# Nanobody edits at the interface with the repressor ArsD

Target, the arsenical resistance operon trans-acting repressor ArsD from Moorella: MAKVKVEIYDYPSSGGGCGCGCGGGAAMTTAAIKKQVGELQQQLEEKFAGQAEAVYIDLRAVPRDQVPSELRALTNGPYPAPLVVVDGTPRYAGDIPCEEIIKEVGNILA

Starting nanobody, numbered sequentially along the chain: EVQLVESGGGLVQAGGSLRLSCVASGISLKYSSLAWYRQPPGNERDWVATILYERKFYADSVKGRFTVSRDNAKNTLYLQMNSLEPEDTATYYCWDVQNEIWGQGTLVTVSS

All structures and binding effects described here were predicted by computation, and none was measured.

## CDR2 and neighbouring CDR1

Due to the edit Phe57 to Leu in the binder's CDR2, the predicted interaction was reinforced. Leucine lay against target Val62 and Pro68 as the ring had, suggesting that a smaller aliphatic group suffices on this nonpolar patch. Binder Arg55 also traded contact with target Pro68 for a hydrogen bond to target Tyr9. This mutant became the running best.

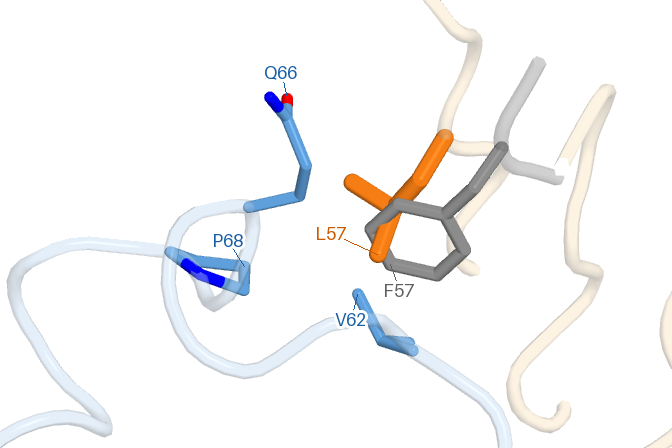
Phe57 to Leu beside target Val62, Gln66 and Pro68, with the old side chain gray, the new one orange and target residues blue. Only one of the repeated predictions is pictured each time, with dashes for its possible hydrogen bonds; the description keeps to bonds found in a majority of the models.

With Tyr53 to Arg and Tyr58 to Leu, the binder was predicted to bind far less readily. Arginine replaced the tyrosine's hydrogen bond to target Glu53 with a salt bridge, but lost target Ile57 and brought positive charge near target Lys5, probably a poor exchange. Binder position 58 only grazed target Gln66 either way.

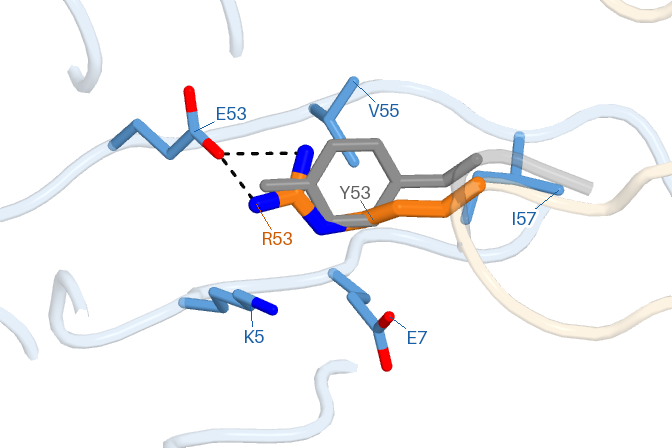
Tyr53 to Arg among target Lys5, Glu7, Glu53, Val55 and Ile57.

The Lys30 to Arg mutant, in CDR1, engaged the target in the model about as strongly as the running best did. Both positive side chains paired with target Glu53 while sitting near the like charge of target Lys3. The edit was not kept.

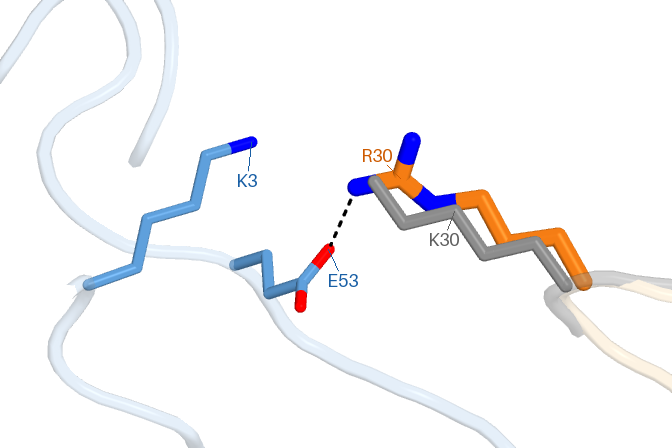
Lys30 to Arg near target Lys3 and Glu53.

Glu54 to Gly with Leu57 to Met brought a predicted loss of affinity. Methionine preserved the contacts with target Val62 and Pro68, whereas glycine gave up the salt bridge to target Lys5. That lost pairing was the likelier cause, although the glutamate had also been close to the negative target Glu53.

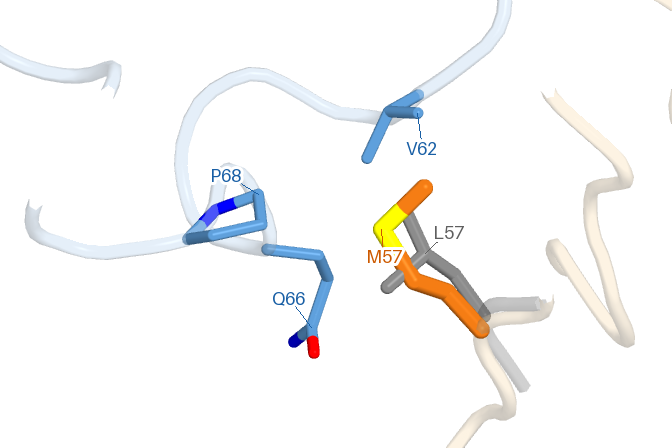
Leu57 to Met beside target Val62, Gln66 and Pro68.

## CDR3 and the centre of the interface

Against the target, the mutant combining Lys30 to Arg, Tyr31 to Leu, Val97 to Ala and Gln98 to Asn was predicted to perform better than the running best. In CDR3, Ala97 still met target Asp58, Arg60 and Ala61 and made a backbone hydrogen bond to Arg60, which also formed a salt bridge with binder Glu100. A smaller residue may have let the loop settle there.

Other contacts weakened: Asn98 lacked the glutamine's hydrogen bonds to target Lys34, Tyr56 and Asp58, Leu31 only brushed target Val55 and Tyr56, and Arg30 had no stable partner. No edit could be credited alone, and all four were carried forward.

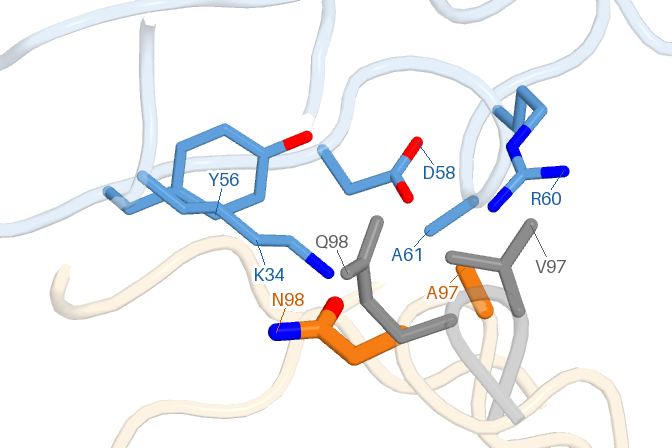
Val97 to Ala and Gln98 to Asn near target Lys34, Tyr56, Asp58, Arg60 and Ala61.

Predicted binding by the mutant with Ser28 to Ile and Leu52 to Ile trailed that of the running best. Binder position 28 stayed clear of the target. Ile52 kept target Ile57 but lost Val62, suggesting that a side chain branching nearer the backbone spanned these nonpolar residues less well.

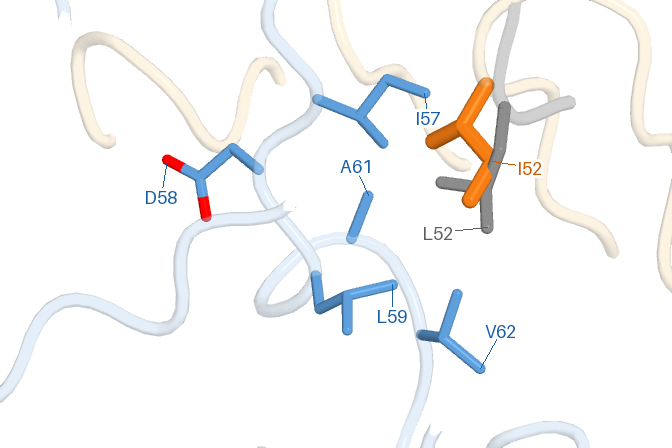
Leu52 to Ile near target Ile57, Asp58, Leu59, Ala61 and Val62.

Due to Tyr53 to His, Trp95 to Phe, Ala97 to Lys and Glu100 to Lys, the computed interaction was severely undermined. The complex could not be modelled reliably, so the new contacts were unknown. Both lysines replaced residues that had touched target Arg60, making charge repulsion a plausible contributor.

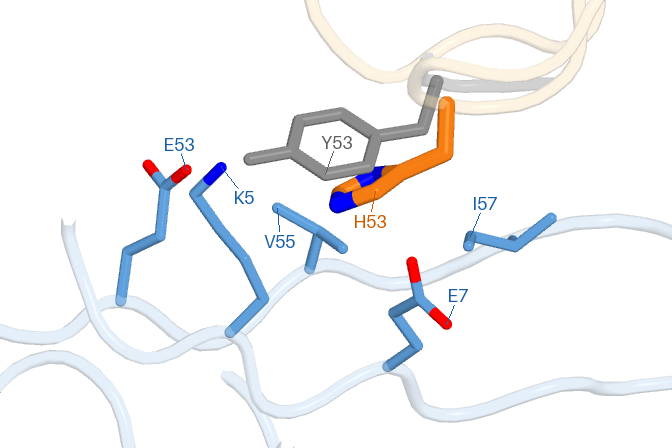
Tyr53 to His, laid onto the earlier design's pose, with target Lys5, Glu7, Glu53, Val55 and Ile57.

Carrying Leu34 to Ala and Leu52 to His, the binder was expected to bind much less readily, and its placement was uncertain. Polar histidine may have been ill suited to target Ile57 and Val62. Binder Leu34 had only skimmed target Ala61, but shrinking it could have disturbed the nanobody's own core.

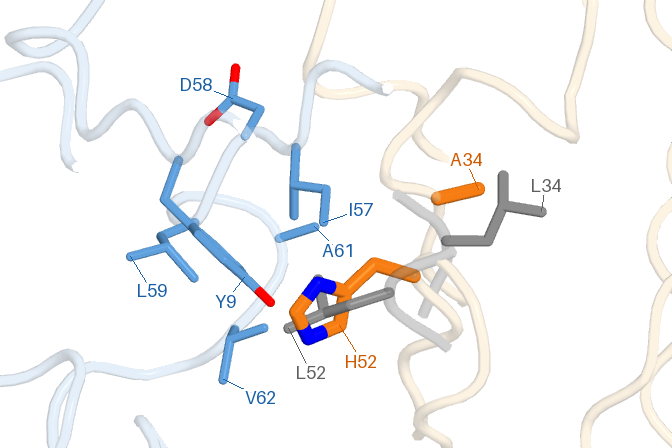
Leu52 to His and Leu34 to Ala, with target Tyr9, Ile57, Asp58, Leu59, Ala61 and Val62.

## The rim and the CDR2 contacts

The mutant with Ser28 to Ile and Lys56 to Ile engaged the target more strongly in the model than the running best did. Neither position made lasting contact before or after, so any benefit was presumably indirect. Binder Arg30 paired with target Glu53 and binder Leu52 reached target Leu59, while binder Ser33 lost its hydrogen bond to the backbone of target Asp58. Both edits were kept, and Ile28's presence here pointed to Ile52 as the source of the earlier decline.

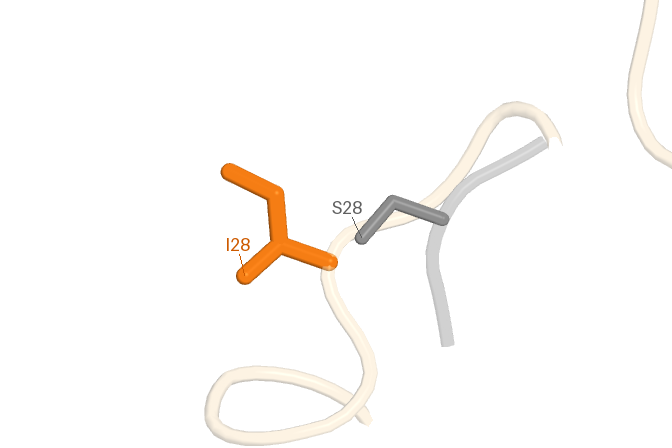
Ser28 to Ile, with no target residue close enough to be drawn.

Arg30 to Leu with Arg55 to Gln lowered the predicted affinity. The arginines had formed salt bridges with target Glu53 and Glu70, respectively. Leu30 made no stable contact and Gln55 only grazed target Pro68 and Glu70, consistent with these acidic sites preferring positive partners.

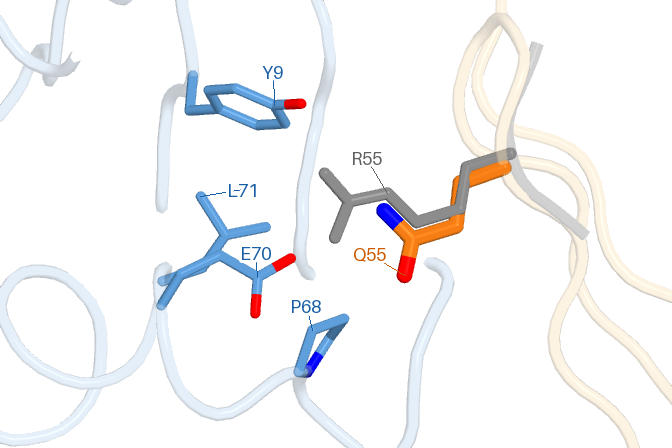
Arg55 to Gln near target Tyr9, Pro68, Glu70 and Leu71.

Against the target, the mutant with Leu52 to Thr and Trp95 to Ser performed far worse than the running best in the prediction, and no dependable binding geometry emerged. Threonine was probably too short and polar to cover target Ile57, Leu59 and Val62. Binder Trp95 had hardly met target Arg60, though its bulk may have supported CDR3.

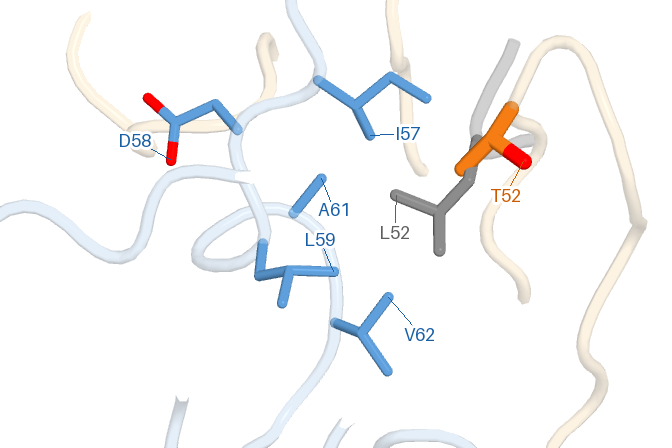
Leu52 to Thr, laid onto the earlier design's pose, with target Ile57, Asp58, Leu59, Ala61 and Val62.

Computed binding by the mutant with Leu31 to Ile, Ser33 to Ala, Tyr53 to Leu and Glu54 to Gln fell far behind that of the running best. Leu53 retained most of the ring's contacts but could not hydrogen bond to target Glu53, and neutral Gln54 touched target Lys5 without a salt bridge. These polar losses probably outweighed Ile31's closer contact with target Val55. Binder position 33 remained marginal.

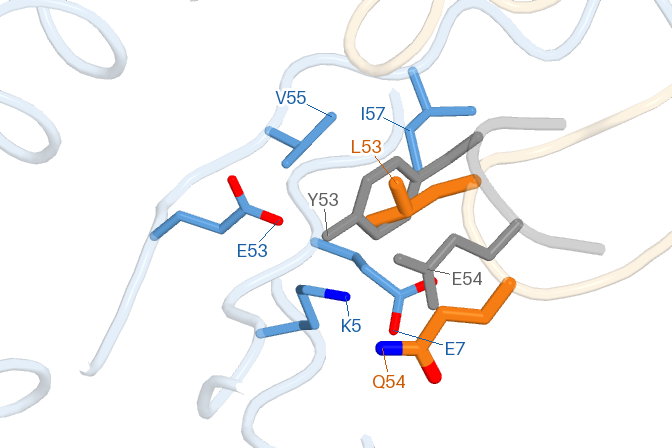
Tyr53 to Leu and Glu54 to Gln among target Lys5, Glu7, Glu53, Val55 and Ile57.

## Contacts along the target's Tyr56 to Val62 stretch

Due to Arg30 to Lys, Leu31 to Tyr, Ser32 to Arg and Asn98 to Ser, the modelled interaction was weakened. Arg32 placed positive charge near target Lys34, just as position 98 exchanged its hydrogen bond to that lysine for one to target Asp58. Lys30 did not hold target Glu53, and Tyr31 only brushed target Tyr56. The less favorable charge arrangement may explain the decline.

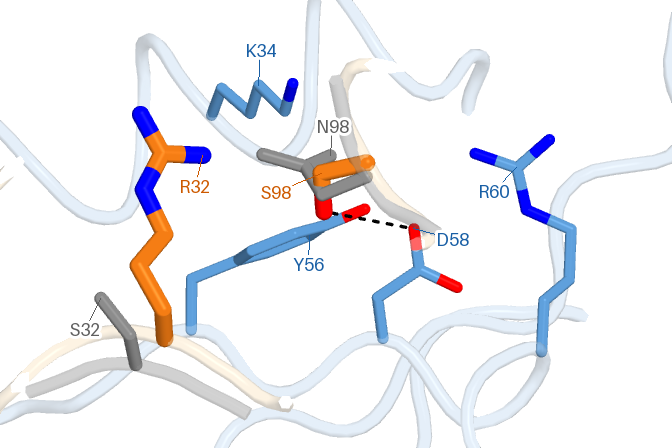
Asn98 to Ser and Ser32 to Arg near target Lys34, Tyr56, Asp58 and Arg60.

With Thr50 to Ser in CDR2, the binder was predicted to bind about as before. Serine kept the hydrogen bond to the backbone of target Ala61 but lost the threonine's packing against Ala61 and Val62, while binder Ser33 regained target Asp58. The hydroxyl appeared to matter more than the methyl group. Thr50 was retained.

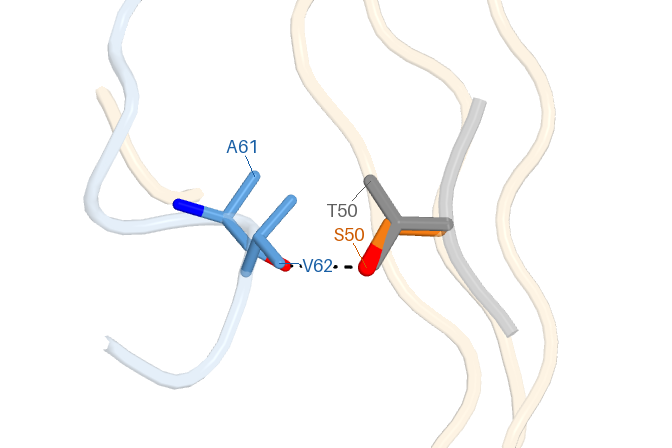
Thr50 to Ser beside target Ala61 and Val62.

The mutant with Tyr53 to Arg and Leu57 to Asn was computed to engage the target far less strongly than the running best did, without a trustworthy placement. Arginine again risked repulsion from target Lys5, and asparagine put a polar amide where leucine had covered target Val62 and Pro68. Either could have contributed.

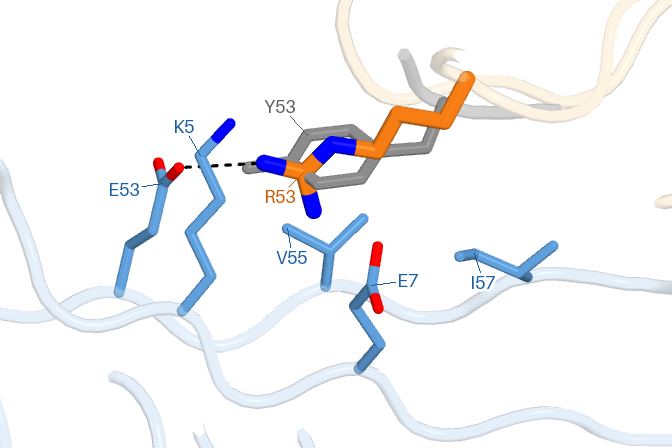
Tyr53 to Arg with target Lys5, Glu7, Glu53, Val55 and Ile57.

Leu57 to Thr with Ala97 to Ile produced a large predicted loss of affinity. Thr57 only skimmed target Val62 and Gln66, leaving Pro68. Ile97 touched target Asp58, Arg60 and Ala61, but both its backbone hydrogen bond and binder Glu100's salt bridge to Arg60 disappeared. The added bulk may have displaced CDR3.

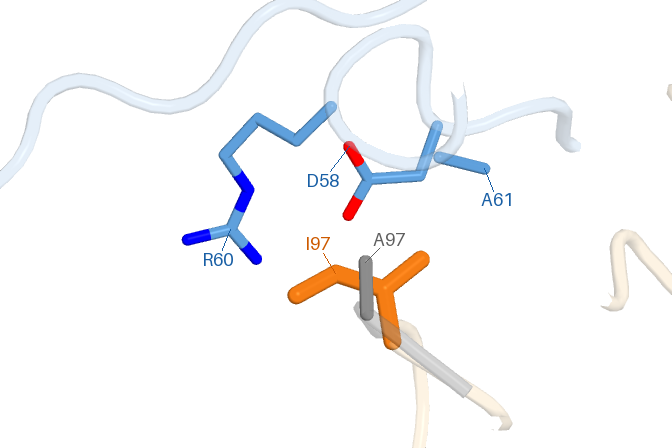
Ala97 to Ile against target Asp58, Arg60 and Ala61.

Against the target, the mutant with Arg30 to Asp and Ala97 to Met was predicted to perform much worse than the running best. Aspartate forfeited the salt bridge to target Glu53. Methionine, like isoleucine, added contact with target Asp58 but lacked the backbone hydrogen bond to Arg60, and binder Asn98 lost target Lys34. New bonds from binder Arg55 to target Glu7 and Tyr9 apparently did not compensate.

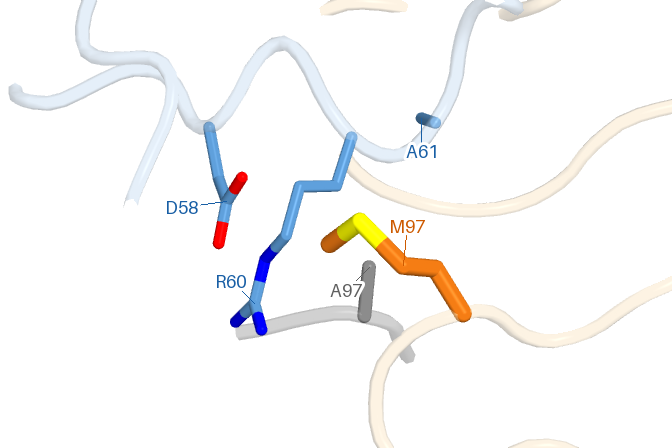
Ala97 to Met against target Asp58, Arg60 and Ala61.

Modelled binding by the mutant with Leu52 to Pro, Tyr53 to Phe, Leu57 to Phe and Ala97 to Met lagged far behind that of the running best, and the complex was too uncertain to yield contacts. Proline may have distorted CDR2, and Phe53 lacked the hydroxyl that had bonded to target Glu53. The other edits restored bulk at binder positions 57 and 97, so no single cause could be assigned.

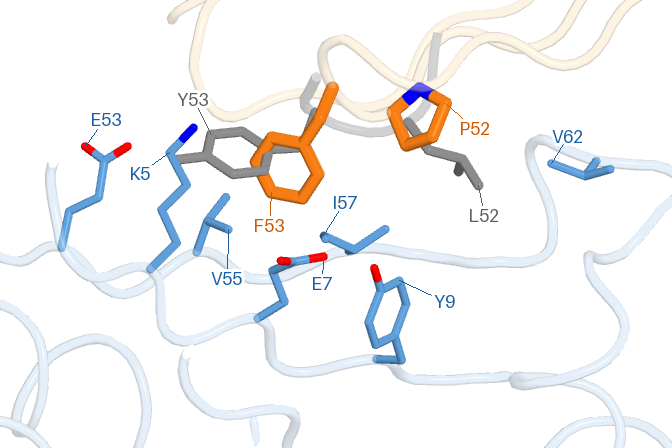
Tyr53 to Phe and Leu52 to Pro, laid onto the earlier design's pose, with target Lys5, Glu7, Tyr9, Glu53, Val55, Ile57 and Val62.

## The overall best and what ArsD favors

The overall best carried Ser28 to Ile, Lys30 to Arg, Tyr31 to Leu, Lys56 to Ile, Phe57 to Leu, Val97 to Ala and Gln98 to Asn. It was predicted to bind far better than the starting nanobody, with a confidently modelled interface.

Its sequence: EVQLVESGGGLVQAGGSLRLSCVASGIILRLSSLAWYRQPPGNERDWVATILYERILYADSVKGRFTVSRDNAKNTLYLQMNSLEPEDTATYYCWDANNEIWGQGTLVTVSS

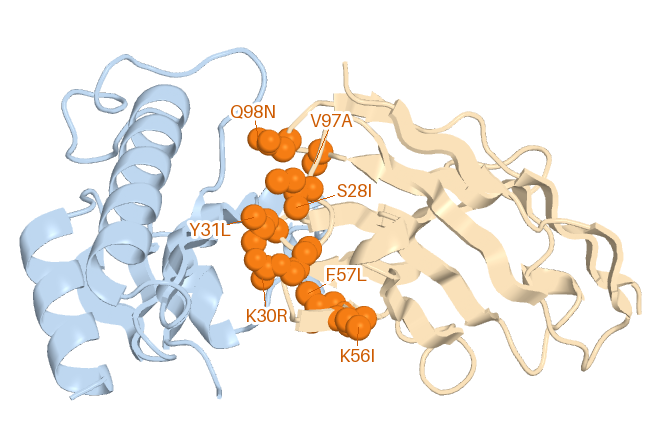
The final complex, with the target pale blue, the binder pale orange and side chains that differ from the start as orange spheres.

The predictions favored a nonpolar centre, with binder Leu52 across target Ile57, Leu59 and Val62, binder Leu57 on target Val62 and Pro68, and framework Trp47, never varied, against target Pro63 and Gln66. Binder position 50 accepted threonine or serine, each offering a hydroxyl to the backbone of target Ala61. Binder Tyr53 supplied both a broad ring and a hydrogen bond to target Glu53.

Around this centre they favored complementary charges: binder Arg30 and Arg55 for target Glu53 and Glu70, and binder Glu54 and Glu100 for target Lys5 and Arg60. In CDR3, a small Ala97 allowed the backbone bond to target Arg60, while Asn98 reached target Lys34.

Most edits came in groups, so the cautions are inferences. The predictions argued against replacing binder Leu52 or Tyr53, polar residues at binder position 57, bulk at binder position 97, removing the salt bridges, and adding positive charge beside target Lys5, Lys34 or Arg60.